Designing a minibinder for a bacterial Holliday junction resolvase

This site on the bacterial Holliday junction resolvase poses a mixed chemical problem. A strand offers backbone groups for hydrogen bonding, the helices around it present largely hydrophobic side chains, and positive charges sit at the edge. A binder has to match all of these while keeping its own fold. The structures and changes in binding described here come from computation, not from measurement.

Target sequence: MSSRNKAKGTRFETDVVNFINENKPYNVERRALSGANDKGDIIGVPDFALECKNVKDWSKQLGAFVQEAEIEAGNAGVPFGAVVIKKRNSNTSRSYVVMSLEKFVELMP

Starting binder sequence: MSKLLQLFLKARDVAKEKSKNNSDLFVVLSYDDDDDDDDGTSTLELLIVDKDGDYEEYEFTIKN

Co-folded model of the target and the binder:
């Protein structure tokens, strides 16, 4: 990722971290750059590894995004991976949350 | 039961029905808790998306 494109992704990650910490007592952190054992963009959410995406035209890429999040959940030792996708022209609270259908059904009672 | 959980259970019921015939789907959720001075609403948007990006859209609403 170029440094300019990295700055856009970093800002959205920070916005998501701030929103979670404003609403939950988890004290989550944005993860610094890491090597091959990537545990997700945001660390500290119970049971979840979160991968943040700030991209247009995301609907055709959900398979790849969700696979990335599920790999990161495995690396982090948590049961669920989810993708947080920036919703255009909306504040961070309305961001899309994406999981596989299978994992969503498993999560819900 | 909280309004948020009620909305999510509606989304789960749709997800369960769709899962009967196709395992390669994705759930996309967006939540809006409108807290205006009038009788506001809470809305959960659900997209059920396939691998090609085609989707069905659902919207569930509860008054605050």

In the starting model, the binder's first strand pairs with the target through backbone hydrogen bonds, from Val27 to target Met99 and from Leu29 to target Val97. Its helix lies over target Leu101, Phe104, Val105 and Met108. Each design makes swaps in the template, the best binder so far, and is compared with it. The first template is the starting binder.

Q: What happens with G53S and E59I, both in the binder's third strand?

A: Predicted affinity is much lower. Binder Gly53 only grazes target Ser59 and Lys60, whereas serine hydrogen-bonds to the backbone of Ser59. Position 59 of the binder has no steady target contact as glutamate or isoleucine. The contacts do not explain the loss, and the template stays.

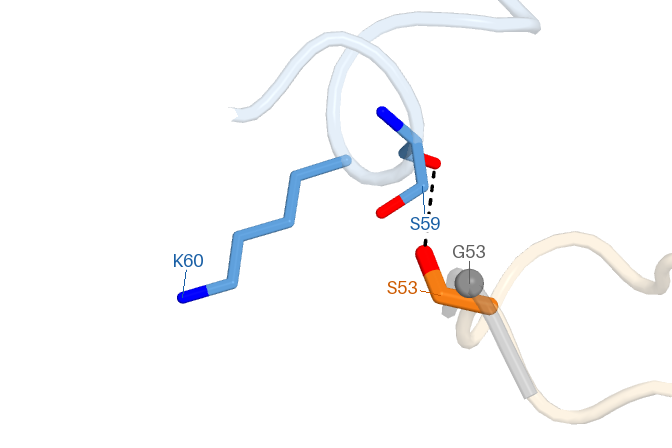
G53S beside target Ser59 and Lys60, with the old side chain in gray, the new one in orange and target residues in blue. Here and below, any dashes link polar atoms that lie close in one sampled model; a bond that most other predictions lack is treated as absent in the text.

Q: How does the binder fare with F26I in the first strand and Y58F in the third?

A: The pair is computed to be strongly unfavorable, with no reliable bound structure. In the template, Phe26 rests against Leu62, Gly63 and Val66 of a target helix, while binder Tyr58 has no steady target contact. Losing the broad ring at 26 is the likelier cause, though the swaps are not separated.

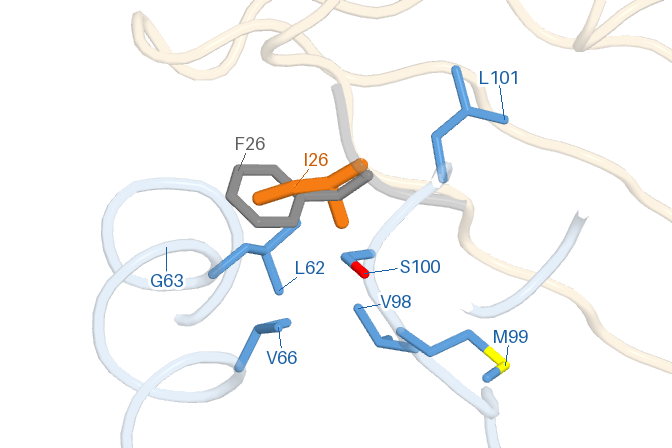
F26I with target Leu62, Gly63, Val66 and the stretch from Val98 to Leu101.

Q: What comes of A15G in the helix and S23P in the following loop?

A: Predicted affinity is about the same, so the template is kept. Binder Ala15 packs against target Phe104, while glycine merely brushes Leu101 and Val105. Neither serine nor proline at 23 holds a target contact. The alanine's methyl group appears dispensable here.

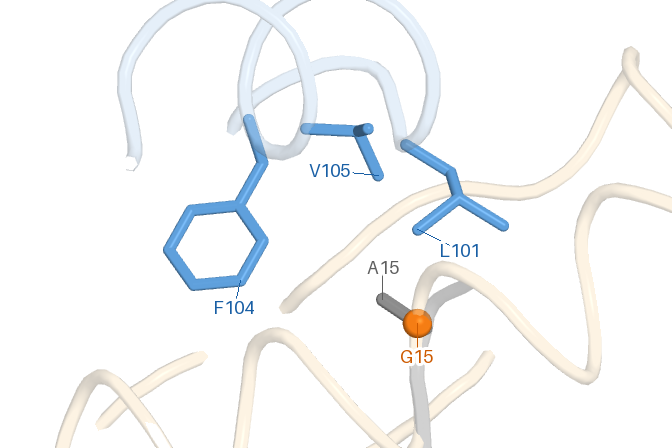
A15G near target Leu101, Phe104 and Val105.

Q: What if L25A, just before the first strand, is combined with F26I?

A: Predicted affinity falls sharply, and the binder cannot be placed with confidence. Template Leu25 touches target Leu101 and shares a backbone hydrogen bond with it. Alanine could in principle keep that bond, so suspicion again falls on the ring removed at 26.

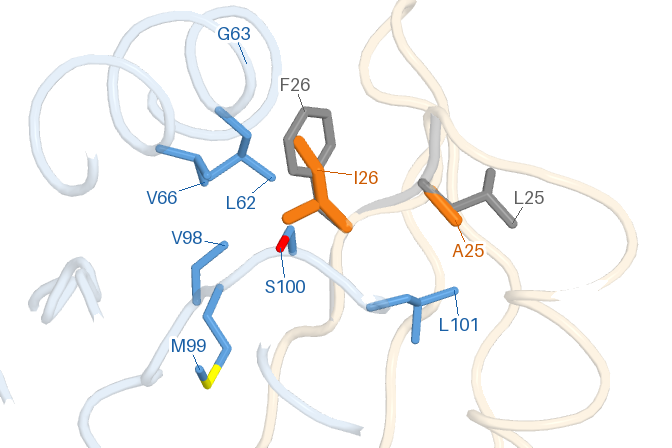
L25A and F26I with target Leu62, Gly63, Val66 and Val98 to Leu101.

Q: What is the effect of A15G together with F26I?

A: This design is computed to be far less favorable. Binder Gly15 just grazes target Leu101, and Ile26 keeps Leu62 and Val66 but loses Gly63. Binder Val28 also leaves target Trp58, while Ser30 and Glu45 lose their bonds to target Lys87. Since A15G was tolerated alongside S23P, F26I is probably responsible. A flat ring may cover the space over a glycine better than a branched chain can.

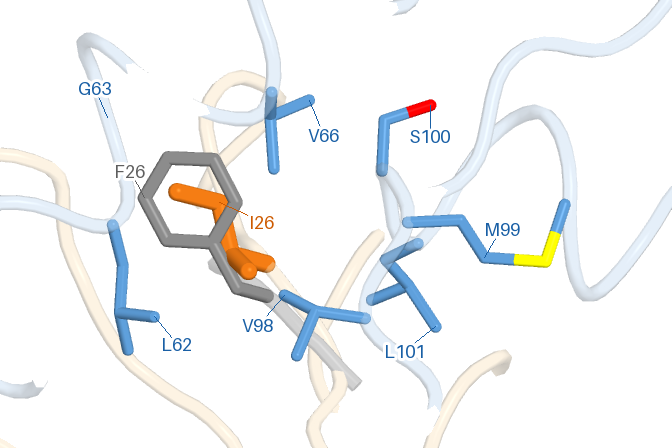
F26I among target Leu62, Gly63, Val66 and Val98 to Leu101.

Q: What do D32E in the first strand and L47F in the second do?

A: The pair is computed to be roughly neutral and is not carried forward. Binder Glu32 preserves the packing and salt bridge that aspartate makes with target Arg94, so either acid seems to serve. Position 47 stays marginal, skimming target Trp58 as leucine and Tyr96 as phenylalanine.

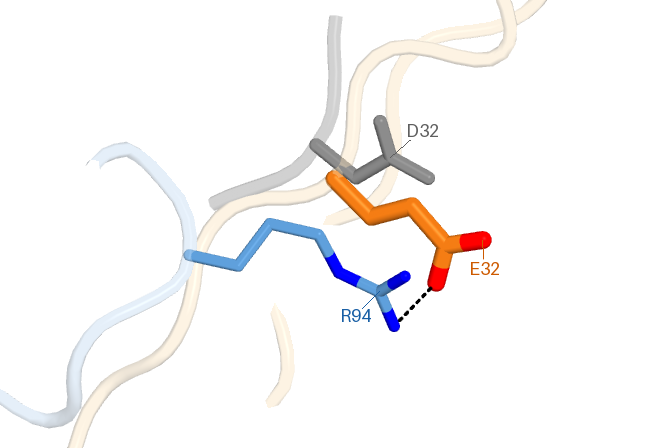
D32E next to target Arg94.

Q: How does the binder respond to S19R in the helix and L25P in the loop?

A: Predicted affinity drops steeply, and no dependable complex emerges. Both original residues contact target Leu101. Arginine may bring too much bulk and charge to this hydrophobic spot, or proline may distort the backbone where it bonds to Leu101.

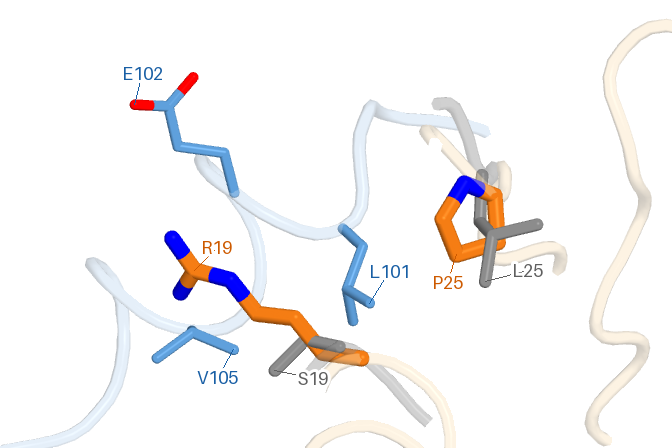
S19R and L25P near target Leu101, Glu102 and Val105.

Q: What results from S19L with L25A?

A: Predicted affinity is higher, and this design becomes the template. Binder Ser19 touches only target Leu101, whereas leucine also reaches Glu102 and Val105. Ala25 retains both the backbone bond and the packing with Leu101, and binder Val27 gains contact with target Met99. Better hydrophobic coverage at 19 is a plausible reason, although the swaps may work together. The earlier loss with L25A and F26I now points more firmly to F26I.

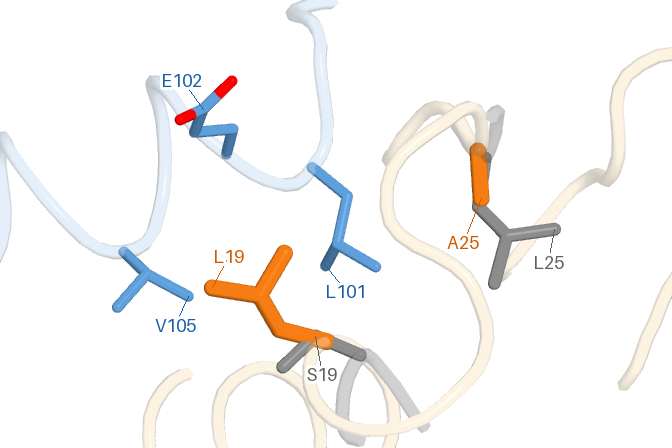
S19L and L25A against target Leu101, Glu102 and Val105.

Q: What happens when A15G is paired with F26P?

A: The swaps are computed to be highly unfavorable, leaving the binding pose uncertain. They remove the methyl group that meets target Phe104 and the ring that covers Leu62, Gly63 and Val66. Proline also suits strands poorly and here sits between binder Ala25 and Val27, both bonded to the target's backbone, which makes it the likelier culprit.

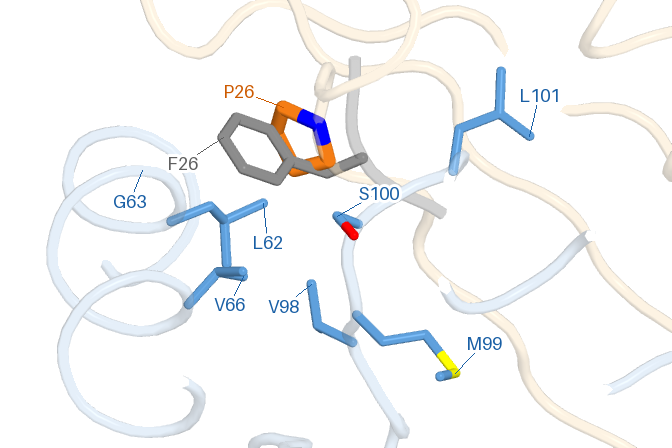
F26P with target Leu62, Gly63, Val66 and Val98 to Leu101.

Q: What follows from F8L in the helix and V49F in the second strand?

A: The combination is computed to be favorable, and both swaps enter the template. Binder Leu8 meets target Phe104 and Met108, just as phenylalanine does. Val49 reaches only target Leu62, but Phe49 extends to Trp58 and Ser59 as well. That broader packing probably accounts for the gain, though V49F is not tested alone.

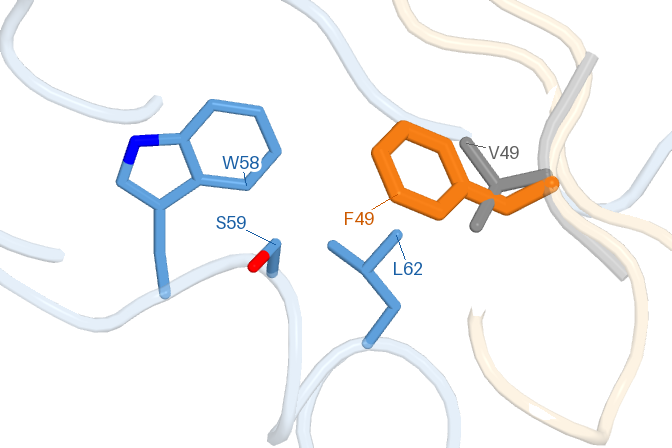
V49F beside target Trp58, Ser59 and Leu62.

Q: How do D32P and F49Q, in neighboring strands, affect the binder?

A: Predicted affinity is far lower. Binder Pro32 gives up the salt bridge to target Arg94 and only skims Arg94 and Lys87. Gln49 keeps target Leu62 and hydrogen-bonds to the backbone of Ser59, but loses Trp58. Binder Tyr31 and Asp33 form new bonds to Lys87, and Tyr31 leans on Arg94, while Ser30 loses its hydrogen bonds to both and Leu9 leaves target Met108. The new interactions apparently cannot replace the old ones.

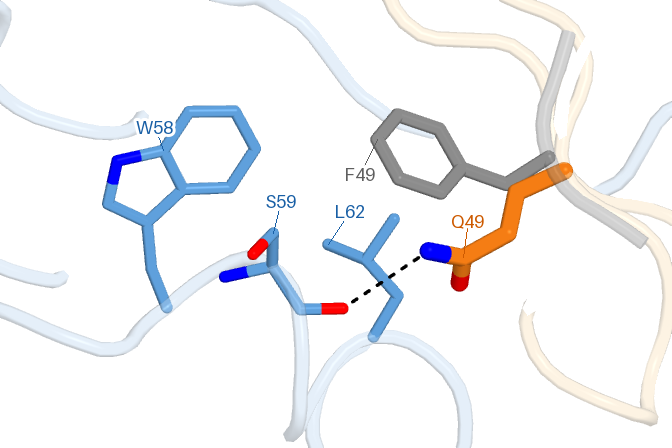
F49Q with target Trp58, Ser59 and Leu62.

Q: What about R12F and K16E, a helical turn apart?

A: They are computed to be very unfavorable, and the model finds no convincing bound arrangement. Template Arg12 lies against target Met108 and hydrogen-bonds to the backbone of Pro109, a bond a phenyl ring cannot make. Binder Lys16 packs against target Val105, where glutamate would offer a shorter chain and the opposite charge. Either loss could matter.

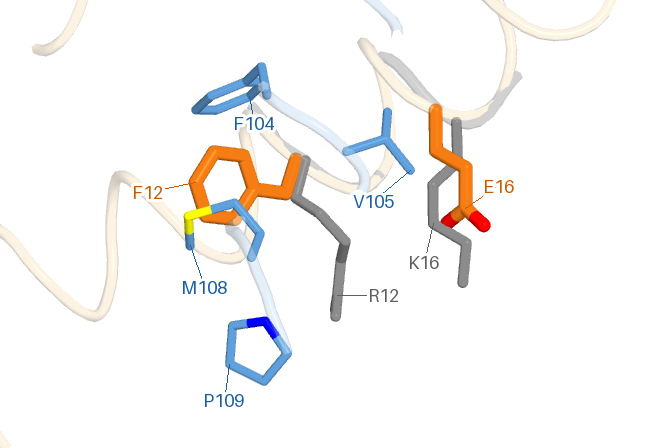
R12F and K16E, laid onto the template's pose, near target Phe104, Val105, Met108 and Pro109.

Q: What is the result of L9M and L19Y, both in the helix?

A: Predicted affinity is much lower. Binder Met9 keeps target Pro109 but loses Leu9's contact with Met108. Tyr19 touches Leu101, Glu102 and Val105, as leucine does. The ring may fit less well, but the contacts explain little of so large a drop.

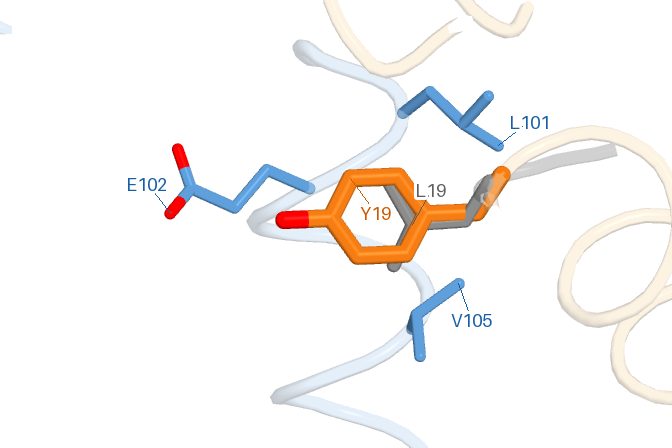
L19Y against target Leu101, Glu102 and Val105.

Q: How does a design with L29D in the first strand and D34L in the next loop fare?

A: It is computed to be strongly unfavorable, with no trustworthy placement on the target. Template Leu29 bonds to the backbone of target Val97 and packs against Phe104, while binder Asp34 has no steady contact. Burying a carboxylate beside Phe104 would be costly, so L29D is the more probable cause.

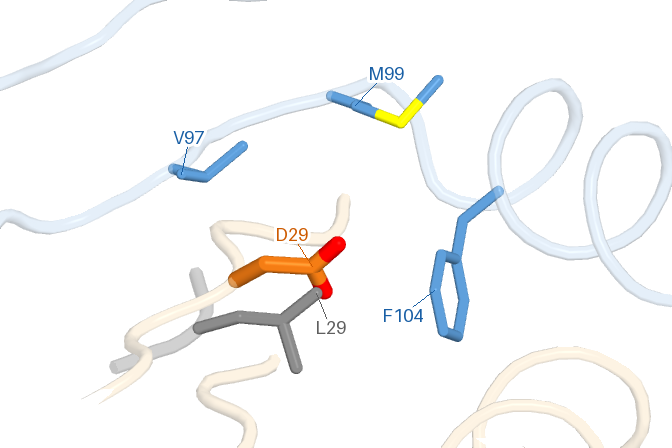
L29D, laid onto the template's pose, with target Val97, Met99 and Phe104.

Q: What do L29V and Y31F, both in the first strand, bring about?

A: Predicted affinity declines by a wide margin. Binder Val29 keeps the bond to target Val97 and the contact with Phe104. Tyr31 grazes target Ser93 and Arg94, and Phe31 only Arg94. Elsewhere, binder Leu9 loses target Met108, Ala11 loses Phe104 and Ser30 loses its bond to Lys87. The shorter valine may change how the binder's helix sits, though Y31F could contribute.

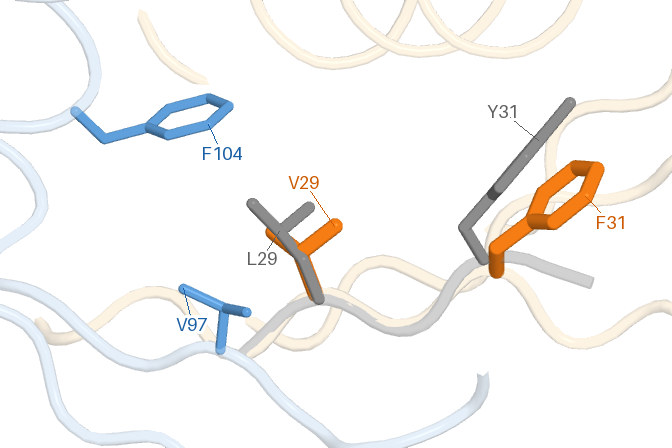
L29V and Y31F, shown with target Val97 and Phe104.

Q: What happens with L19N in the helix and L29Y in the first strand?

A: The pair is computed to be far less favorable. Binder Asn19 keeps target Leu101 and Val105 but loses Glu102. Tyr29 retains leucine's contacts and adds packing against target Val97. Binder Val28 gains target Leu62, while Val27 loses its packing on Met99. Both swaps put polar groups against hydrophobic surface, which may outweigh the added contact.

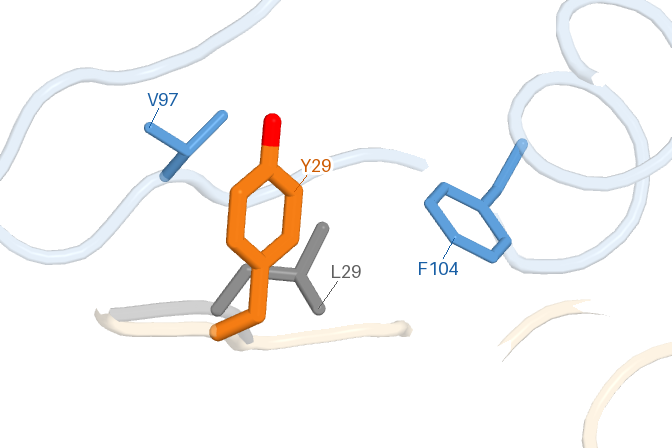
L29Y beside target Val97 and Phe104.

Q: What comes of L5A, early in the helix, together with L29Q?

A: Predicted affinity is much lower. Binder position 5 is peripheral, brushing target Met108 as leucine and Pro109 as alanine. Gln29 keeps the backbone bond to target Val97 and packs against Val97 and Phe104. Binder Ala11 and Ala15 lose Phe104, which Leu46 now touches; Ala15 gains target Met108 as Leu9 loses it; and Val28 gains Leu62. This reshuffling suggests that a polar amide at 29 unsettles the hydrophobic cluster around Phe104.

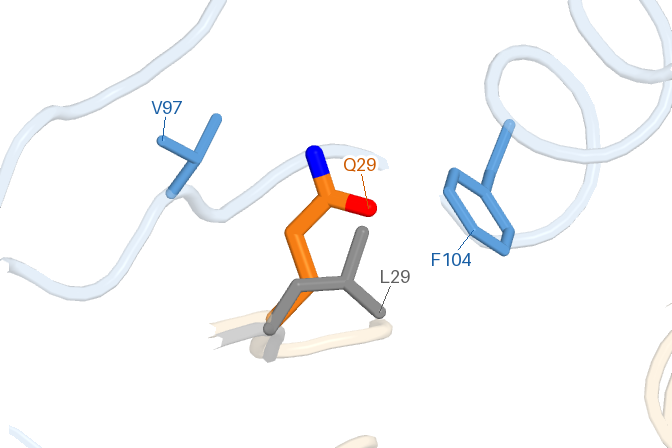
L29Q beside target Val97 and Phe104.

The best design overall carries F8L, S19L, L25A and V49F. Its predicted affinity is higher than that of the starting binder, and its interface is modelled with confidence.

Final binder sequence: MSKLLQLLLKARDVAKEKLKNNSDAFVVLSYDDDDDDDDGTSTLELLIFDKDGDYEEYEFTIKN

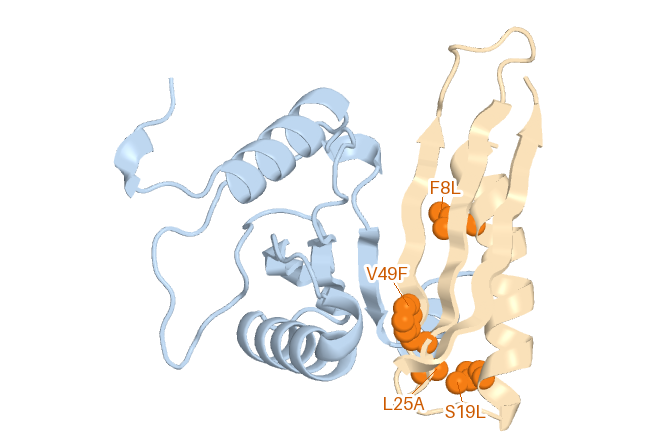
The whole final complex, with the target in pale blue, the binder in pale orange and side chains that differ from the start as orange spheres.

For this target, the predictions favor a binder whose positions 25, 27 and 29 bond to the backbone of target Leu101, Met99 and Val97, with hydrophobic side chains on both sides of that pairing. On one side, they favor phenylalanine at 26 over target Leu62, Gly63 and Val66, and phenylalanine at 49 against Trp58, Ser59 and Leu62, with binder Val28 packing nearby. On the other, they favor leucine at 29 against target Phe104 and leucine at 19 against Leu101 and Val105, with alanine sufficient at 25 and leucine serving at 8 and 9. At the edges, the favored designs keep Arg12 and Lys16, an acid at 32 for target Arg94, and Ser30 and Glu45 for target Lys87.

The predictions argue against isoleucine at 26, proline at 25, 26 or 32, glutamine at 49, and replacing Leu19 or Leu29 with polar, charged or aromatic residues. Even valine at 29 appears in a disfavored design. Because swaps come in pairs, these preferences are inferences, and an added hydrogen bond or contact does not by itself ensure higher predicted affinity.